# Fitting a nanobody to the protease Prp

The target was Prp, a bacterial ribosomal processing cysteine protease: MIRVNVFKDSDGNCRGIQLKGHAGYDDYGRDIICASVSALALNMANSVEQFTDDGFDGSVEEESGAFEFSFTGNISAESKLLMDSLILGLRNIAETYGEQYIKIRFEEV

The starting binder was a nanobody of 115 residues: QLQLVESGGGLVQAGGSMRLSCAASRNIINYVVGWHRQAPGKQRELVAKIGTFAIYYADSVKGRFTISRDNTKNTVYLQMNSLKVEDTAVYYCAARDTETLREYWGQGTQVTVSS

Backbone model:
């Protein structure tokens, strides 16, 4: 199961996200759920980097592929849209395959 | 591991020009590379960055500074024109890996603008 933790600030904006674990949908190296989740998450982070001046901390663990991202300052309207787009994609995957593979939690910070 | 080495800093009179260079230890095509600066007692701020799709400039340097990259030399440049005393800072080169999101920093180069 992939665990998605979305961290909201007091203004309701998504300030950070963590993705950890494996869906266990198919054999090692062919898990389409893990691949889809990783592609969406990395695209969001790189889009923030290339299209905005918003600061963030991020990492992708080499072996596990665990993804962490958090804004370190202001969140522009563009970055809000990019994060909302990621969350939309993750919700669609969770709805398609079910909570045994991917589960999304929202937490306040 | 990516190493970044800044050069080209020094002393310049207000209104003058200077070019900073950031030499990378390997190919930088998969990196977003930028210049940051930190004046004494102030927070480090982004000055300019260059990625595949866009170039960013801070409002304080727009029209005066130009960032460019030469991927054949693994080098990013910051051309600084019409320099002001307020541009005095240590200038750092930074690069973020688009695959791992890991960020690498150079040691910095001092730029001093005298009136």
């Amino acid at each position: 199961m992939i665990r998605v933790n979305v961290f909201k600030d007091s203004d309701g904006n998504c300030r950070g996200i963590q993705l950890k674990g494996h869906a266990g949908y198919d054999d090692y190296g062919r898990d389409i759920i893990c691949a889809s989740v990783s592609a969406l998450a990395l695209n969001m982070a790189n889009s923030v980097e290339q299209f905005t001046d918003d600061g963030f901390d991020g990492s992708v663990e080499e072996e596990s592929g665990a993804f962490e991202f958090s804004f370190t300052g202001n969140i522009s309207a563009e970055s809000k849209l990019l994060m909302d787009s990621l969350i939309l994609g993750l919700r669609n995957i969770a709805e398609t395959y079910g909570e045994q593979y991917i589960k999304i939690r929202f937490e306040e910070v | 591991q990516l190493q970044l080495v800044e050069s080209g800093g020094g002393l310049v009179q207000a209104g003058g020009s200077m070019r900073l260079s950031c030499a990378a230890s390997r190919n930088i095509i998969n990196y977003v590379v930028g210049w940051h600066r930190q004046a004494p007692g102030k927070q480090r701020e982004l000055v300019a960055k260059i990625g595949t799709f866009a170039i960013y400039y801070a409002d304080s340097v727009k029209g005066r500074f130009t960032i460019s990259r030469d991927n054949t030399k693994n080098t990013v440049y910051l051309q600084m024109n019409s320099l002001k005393v307020e541009d005095t800072a240590v200038y750092y080169c930074a690069a973020r890996d688009t695959e791992t999101l890991r960020e690498y920093w150079g040691q910095g180069t001092q730029v001093t603008v005298s009136s």

The site combined a helical stretch of the target, from L42 to F51, with loop residues T52 and D53 and strand residues including F56, G58, V60 and F67. Numbering runs sequentially along each chain and follows no antibody scheme. All structures and outcomes here came from computation, and none was measured in an experiment.

In the starting model, the binder's V32, in CDR1, rested against target E49 and Q50. From CDR2, K49 formed a salt bridge with target E49, while F53 and Y56 met target F51 and D53, respectively. From CDR3, R96 also paired with target E49, and L101 nestled among target L42, A45, G58, V60 and F67.

## CDR2 and the end of the helix

The first mutant combined F53L and A54N. With these edits included, the binder was predicted to track the starting design closely. L53 lay against target F51, as the phenylalanine had, while N54 only grazed the surface. Binder T52 and the backbone of L53 gained hydrogen bonds to target Q50, but these brought no clear benefit, and neither edit was kept.

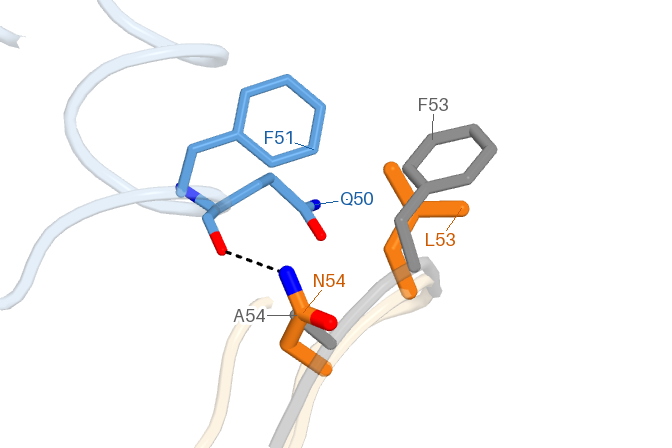
F53L and A54N near target Q50 and F51, with old side chains in gray, new ones in orange and target residues in blue. Dashes in these pictures mark polar contacts in a single prediction; the text follows the consensus of the predictions, so the two can differ.

Next came Y56R with T100V. Here the edits raised predicted binding, and this became the best design so far. Y56 had hydrogen-bonded to target D53; R56 made a salt bridge with it, leaned on target T52 and bonded to the backbone of target F51. Binder T52 also gained a backbone bond to target Q50, and V100 preserved the threonine's backbone bond to target V60. Placing a positive charge beside an aspartate seemed the likeliest benefit, though the edits were tested, and carried forward, together.

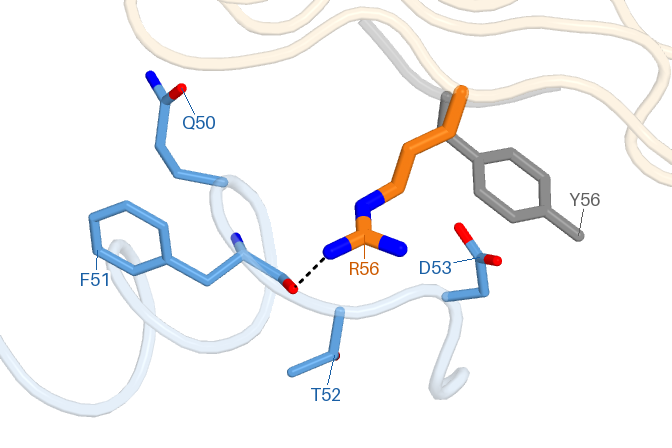
Y56R beside target Q50, F51, T52 and D53.

## Around the target's E49

In the V32E mutant, the binder's predicted hold on the target was far weaker than that of the best design so far. Valine had sat against target E49 and Q50, whereas the glutamate version could not be placed reliably. Crowding one negative charge against another was a plausible cause.

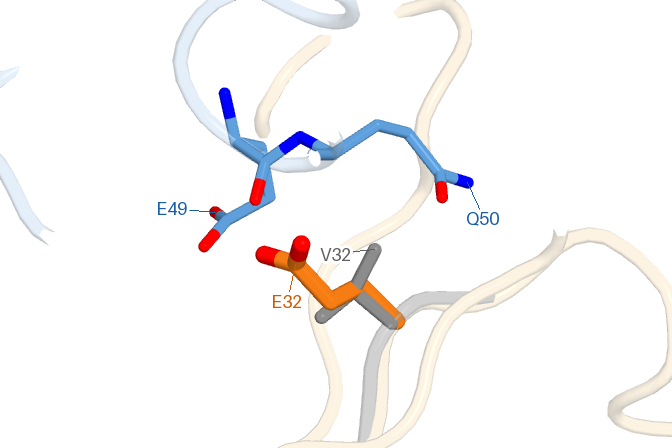
V32E overlaid on the earlier design's pose, with target E49 and Q50.

Once N30Y and R96I were introduced, the modelled interaction weakened sharply, leaving no dependable binding arrangement. N30 had only brushed target Q50, but R96 had supplied a salt bridge to target E49 and a hydrogen bond to the backbone of target F56. An isoleucine side chain can make neither, which cast suspicion on R96I without clearing N30Y.

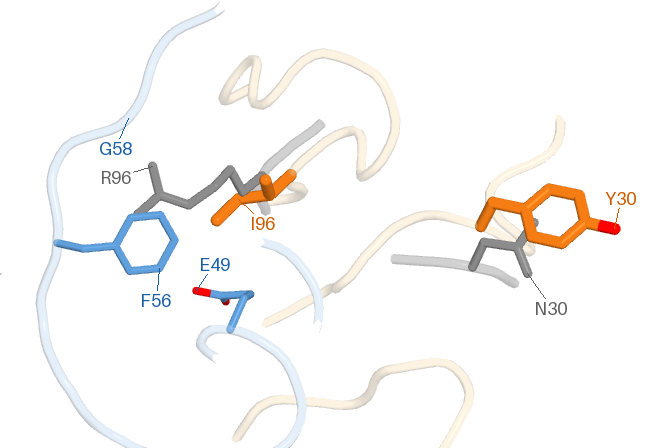
R96I and N30Y, shown with target E49, F56 and G58.

Pairing K49R with R96F severely compromised predicted affinity, and again the binder's position was uncertain. K49 had bonded to the backbones of target E49 and T52 while pairing with the E49 side chain. This mutant therefore altered both of that glutamate's charged partners at once, and their shares of the loss could not be separated.

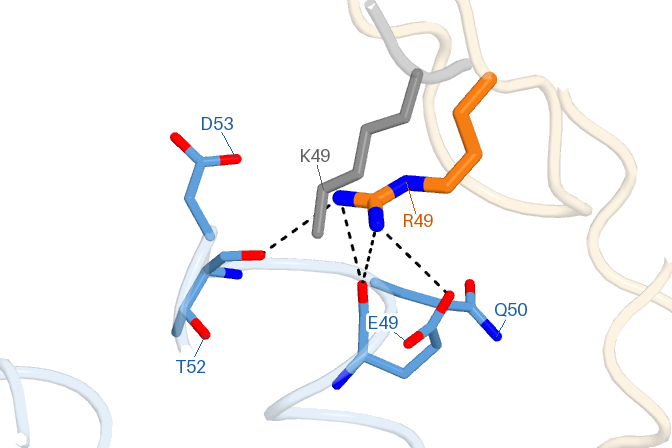
K49R among target E49, Q50, T52 and D53.

## Along the target's F51 and D53

With F53A included, the binder was expected to outbind the best design so far. The phenylalanine had pressed against target Q50 and F51; alanine still touched F51 and added a backbone hydrogen bond to Q50. Binder T52 gained another bond to target Q50, A54 settled against target F51, and framework residue L46 reached target D53, although T98 eased away from target N46. Removing the ring may have let CDR2 sit closer. F53A was carried forward.

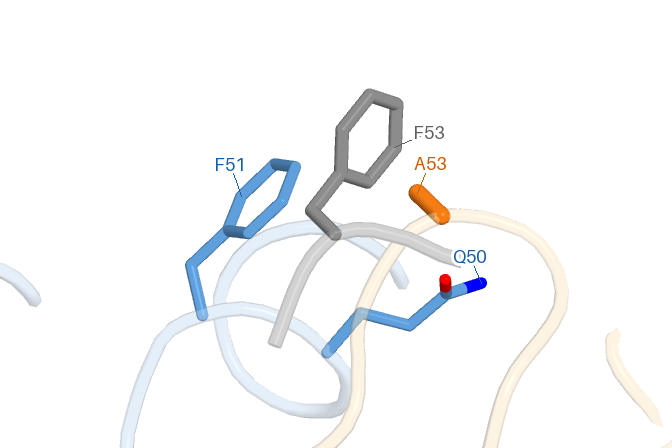
F53A next to target Q50 and F51.

The following mutant carried R56N and V100A. Here the edits lowered computed binding greatly. N56 merely skimmed target Q50, giving up the arginine's contacts with target F51, T52 and D53, and binder L46 and A54 lost their packing too. Since A100 retained the backbone bond to target V60, the loss of reach and charge at position 56 was the more likely explanation.

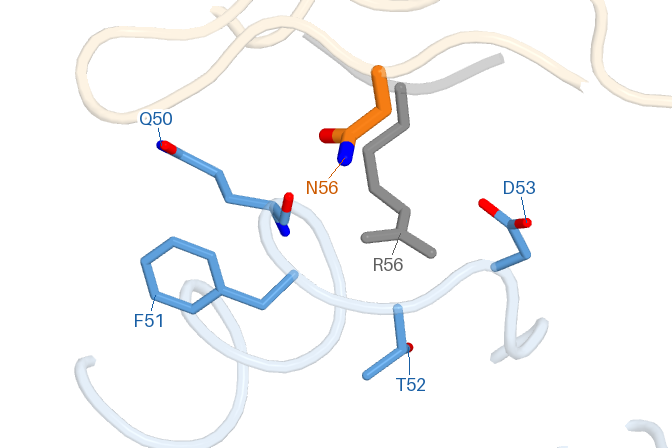
R56N with target Q50, F51, T52 and D53.

## Between the helix and the strands

In the mutant with K49R alone, the binder's modelled hold was weaker. Arginine still bonded to the backbone of target E49, but it lost the lysine's salt bridge and the bond to the backbone of target T52. Positive charge was apparently not enough: the compact tip of lysine seemed to fit among these oxygens better than the broad, flat end of arginine.

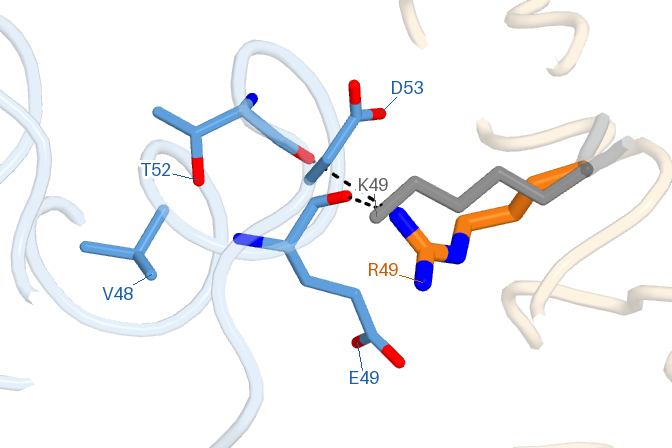
K49R beside target V48, E49, T52 and D53.

Once R96L was introduced, the predicted interaction weakened drastically. Leucine lay against target E49 without balancing its charge, and the arginine's contacts with target F56 vanished. Over in CDR2, binder T52 lost its hydrogen bonds to target Q50. This single edit suggested that hydrophobic bulk could not stand in for a long, charged hydrogen-bond donor at position 96.

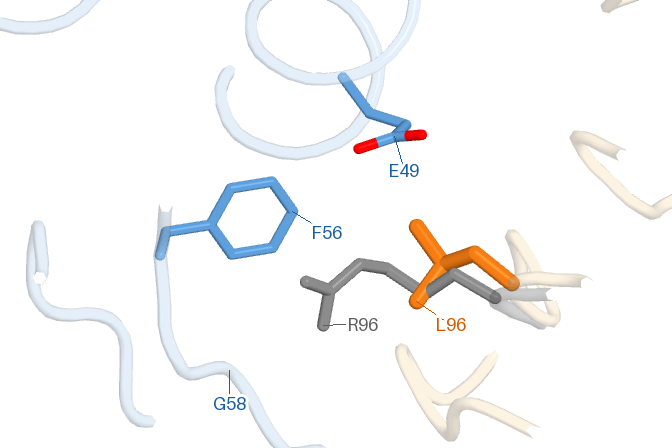
R96L facing target E49, F56 and G58.

Combining K49N and V100W cut predicted affinity steeply. The short, neutral N49 kept none of the lysine's contacts. Where valine had made a backbone bond to target V60, W100 spread across the target's helix and strands and hydrogen-bonded to target N46. The whole binder shifted, and CDR2's hydrogen bonds rearranged. The tryptophan's broad footprint may have failed to repay the loss of lysine, or may itself have displaced the binder.

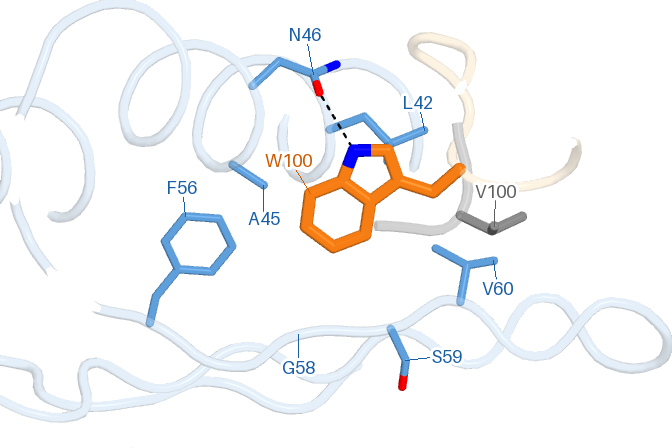
V100W amid target L42, A45, N46, F56, G58, S59 and V60.

## The helix face at N46 and Q50

With T98V included, the binder was predicted to stay level with the best design so far. Both residues hydrogen-bonded to target N46 through their backbone, which probably explained why the threonine's hydroxyl was dispensable. The design retained T98.

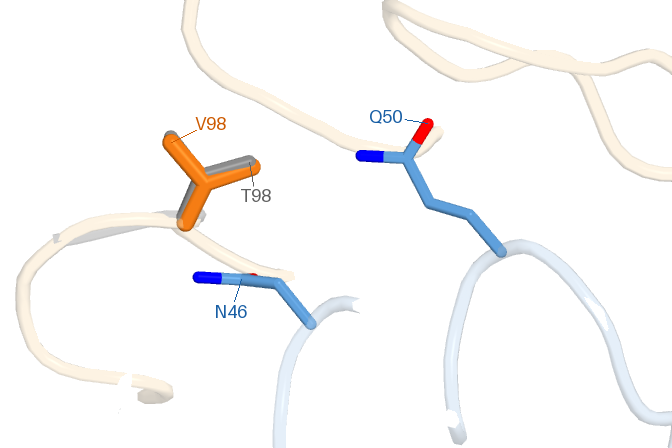
T98V near target N46 and Q50.

G51R came next, and here the edit lowered modelled binding by a wide margin. Like the glycine, arginine made only glancing contact with target Q50, but binder V32 and T52 both lost their contacts with that glutamine. A large side chain where there had been none probably disturbed the seating of its neighbours.

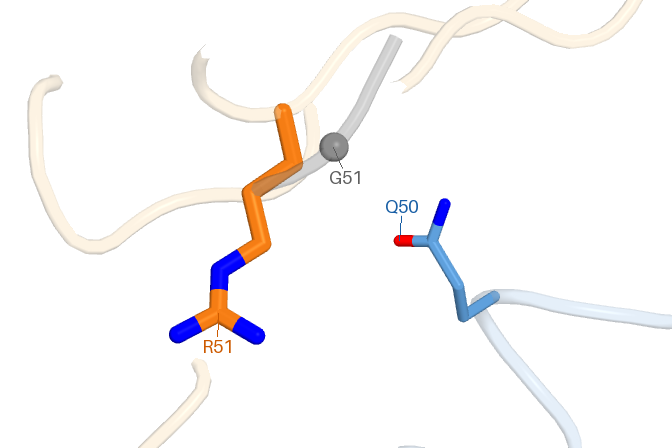
G51R alongside target Q50.

In the mutant carrying A54L and E99W, the binder's computed hold was much weaker. L54 touched target F51 as alanine had, and W99 rested on target L42, which the glutamate had hardly reached. However, binder T52 and A53 lost their hydrogen bonds to target Q50. Extra bulk may have lifted CDR2, although neither edit was tested alone.

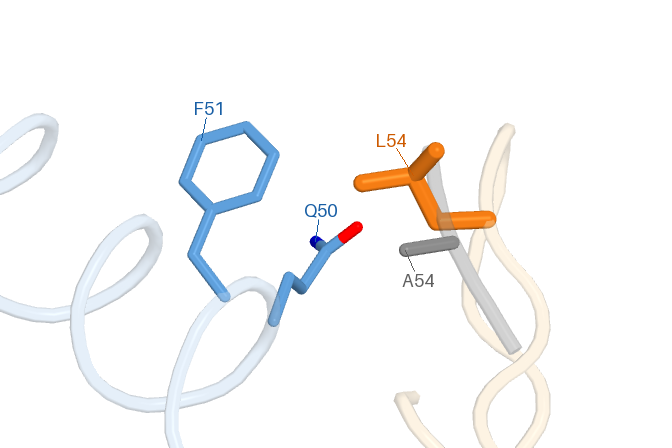
A54L beside target Q50 and F51.

## CDR3 along the strands

Once V100T and R102K were introduced, the predicted interaction persisted essentially unaltered, and the edits were not adopted. Position 100 kept its backbone bond to target V60, and neither residue at 102 engaged the target consistently. This return to threonine hinted that Y56R had supplied most of the earlier paired gain.

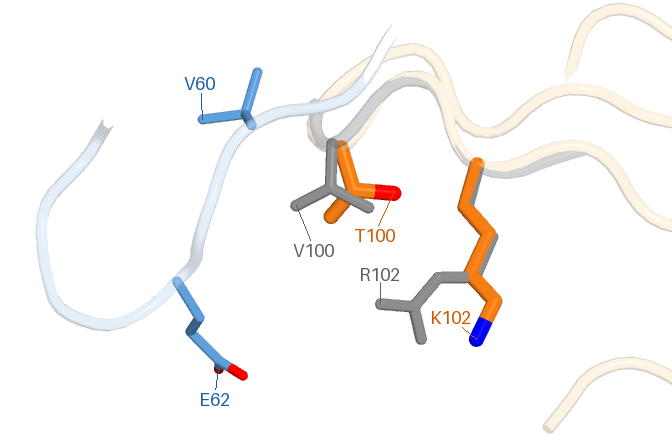
V100T and R102K, shown with target V60 and E62.

Together, R96K and T98S compromised predicted affinity. Lysine preserved the salt bridge to target E49 but lost the arginine's hydrogen bond to the backbone of target F56, while S98 maintained the backbone bond to target N46. Among other changes, binder L101 lost touch with target F67. Arginine's branched tip may have been better at linking helix and strand, though the serine could also have contributed.

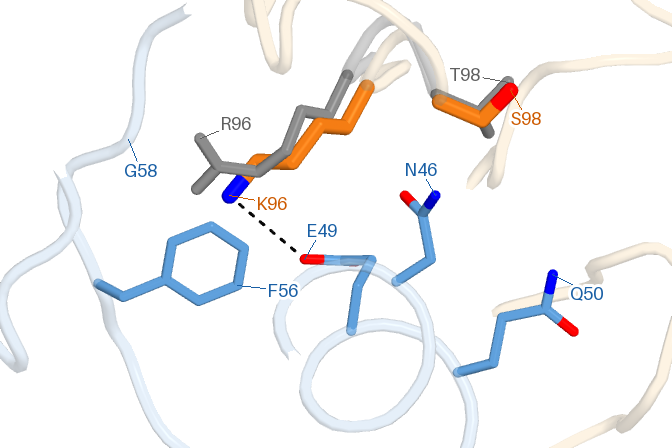
R96K and T98S with target N46, E49, Q50, F56 and G58.

With A53V and R96L included, the binder was expected to fall far short of the best design so far. V53 reproduced the alanine's contacts, whereas L96 again gave up the salt bridge to target E49 and the contacts with target F56. R96L had produced a large loss by itself, so it could account for this one.

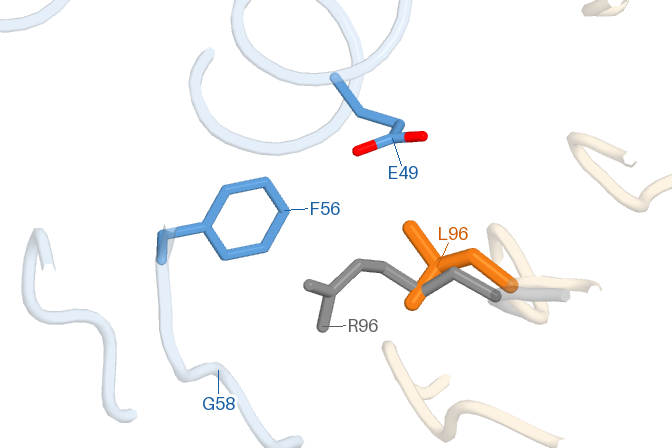
R96L near target E49, F56 and G58.

## The flanks of E49 and Q50

Another mutant paired T52D with E103R. Here the edits raised predicted binding, and both were kept. Binder D52 gave up the threonine's hydrogen bonds and scarcely met target Q50. E103 had made no lasting contact, but R103 joined K49 and R96 in forming salt bridges to target E49. Reversing a negative charge near that glutamate plausibly outweighed the lost bonds, though no mutant isolated either edit.

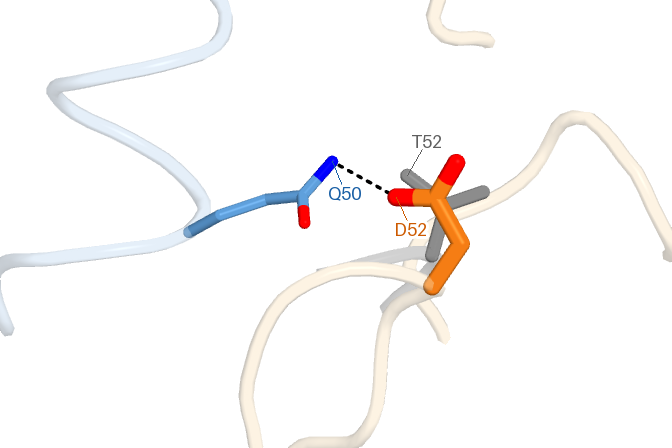
T52D next to target Q50.

## The whole interface

The best design overall carried T52D, F53A, Y56R, T100V and E103R. It was predicted to bind far better than the start, and its interface was modelled with confidence.

Its sequence was: QLQLVESGGGLVQAGGSMRLSCAASRNIINYVVGWHRQAPGKQRELVAKIGDAAIRYADSVKGRFTISRDNTKNTVYLQMNSLKVEDTAVYYCAARDTEVLRRYWGQGTQVTVSS

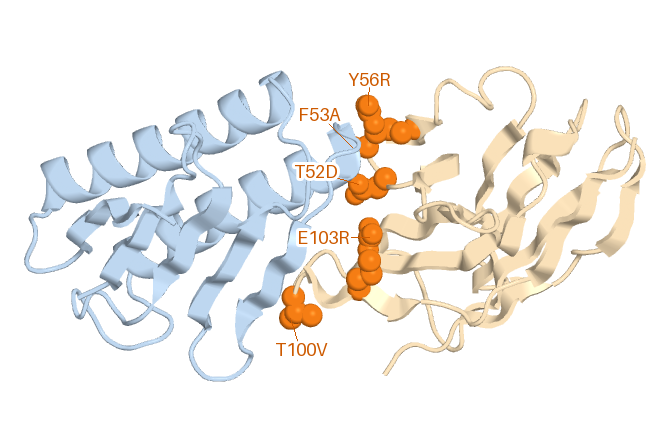
The final complex, with the target in pale blue, the binder in pale orange and side chains that differ from the start as orange spheres.

The predictions favored positive side chains of the right shape around the target's acidic residues. Target E49 was best served by lysine at binder position 49 and arginine at 96, each of which also bonded to the target's backbone. Arginine at 103, facing the same glutamate, and at 56, facing target D53, appeared helpful too, although each arrived with a second edit.

Near target Q50 and F51, the models favored a compact CDR2, with glycine at 51 and alanines at 53 and 54. In CDR3, positions 98 and 100 hydrogen-bonded through their backbones and accepted threonine or valine. Binder L101 covered the hydrophobic patch between helix and strands, though no substitute was tried.

The predictions argued against an acid at binder position 32, a large residue at 51, arginine at 49 and a hydrophobic replacement at 96. Bulkier side chains that added contact elsewhere did not rescue designs that lost the salt bridge from K49 or the close fit of CDR2.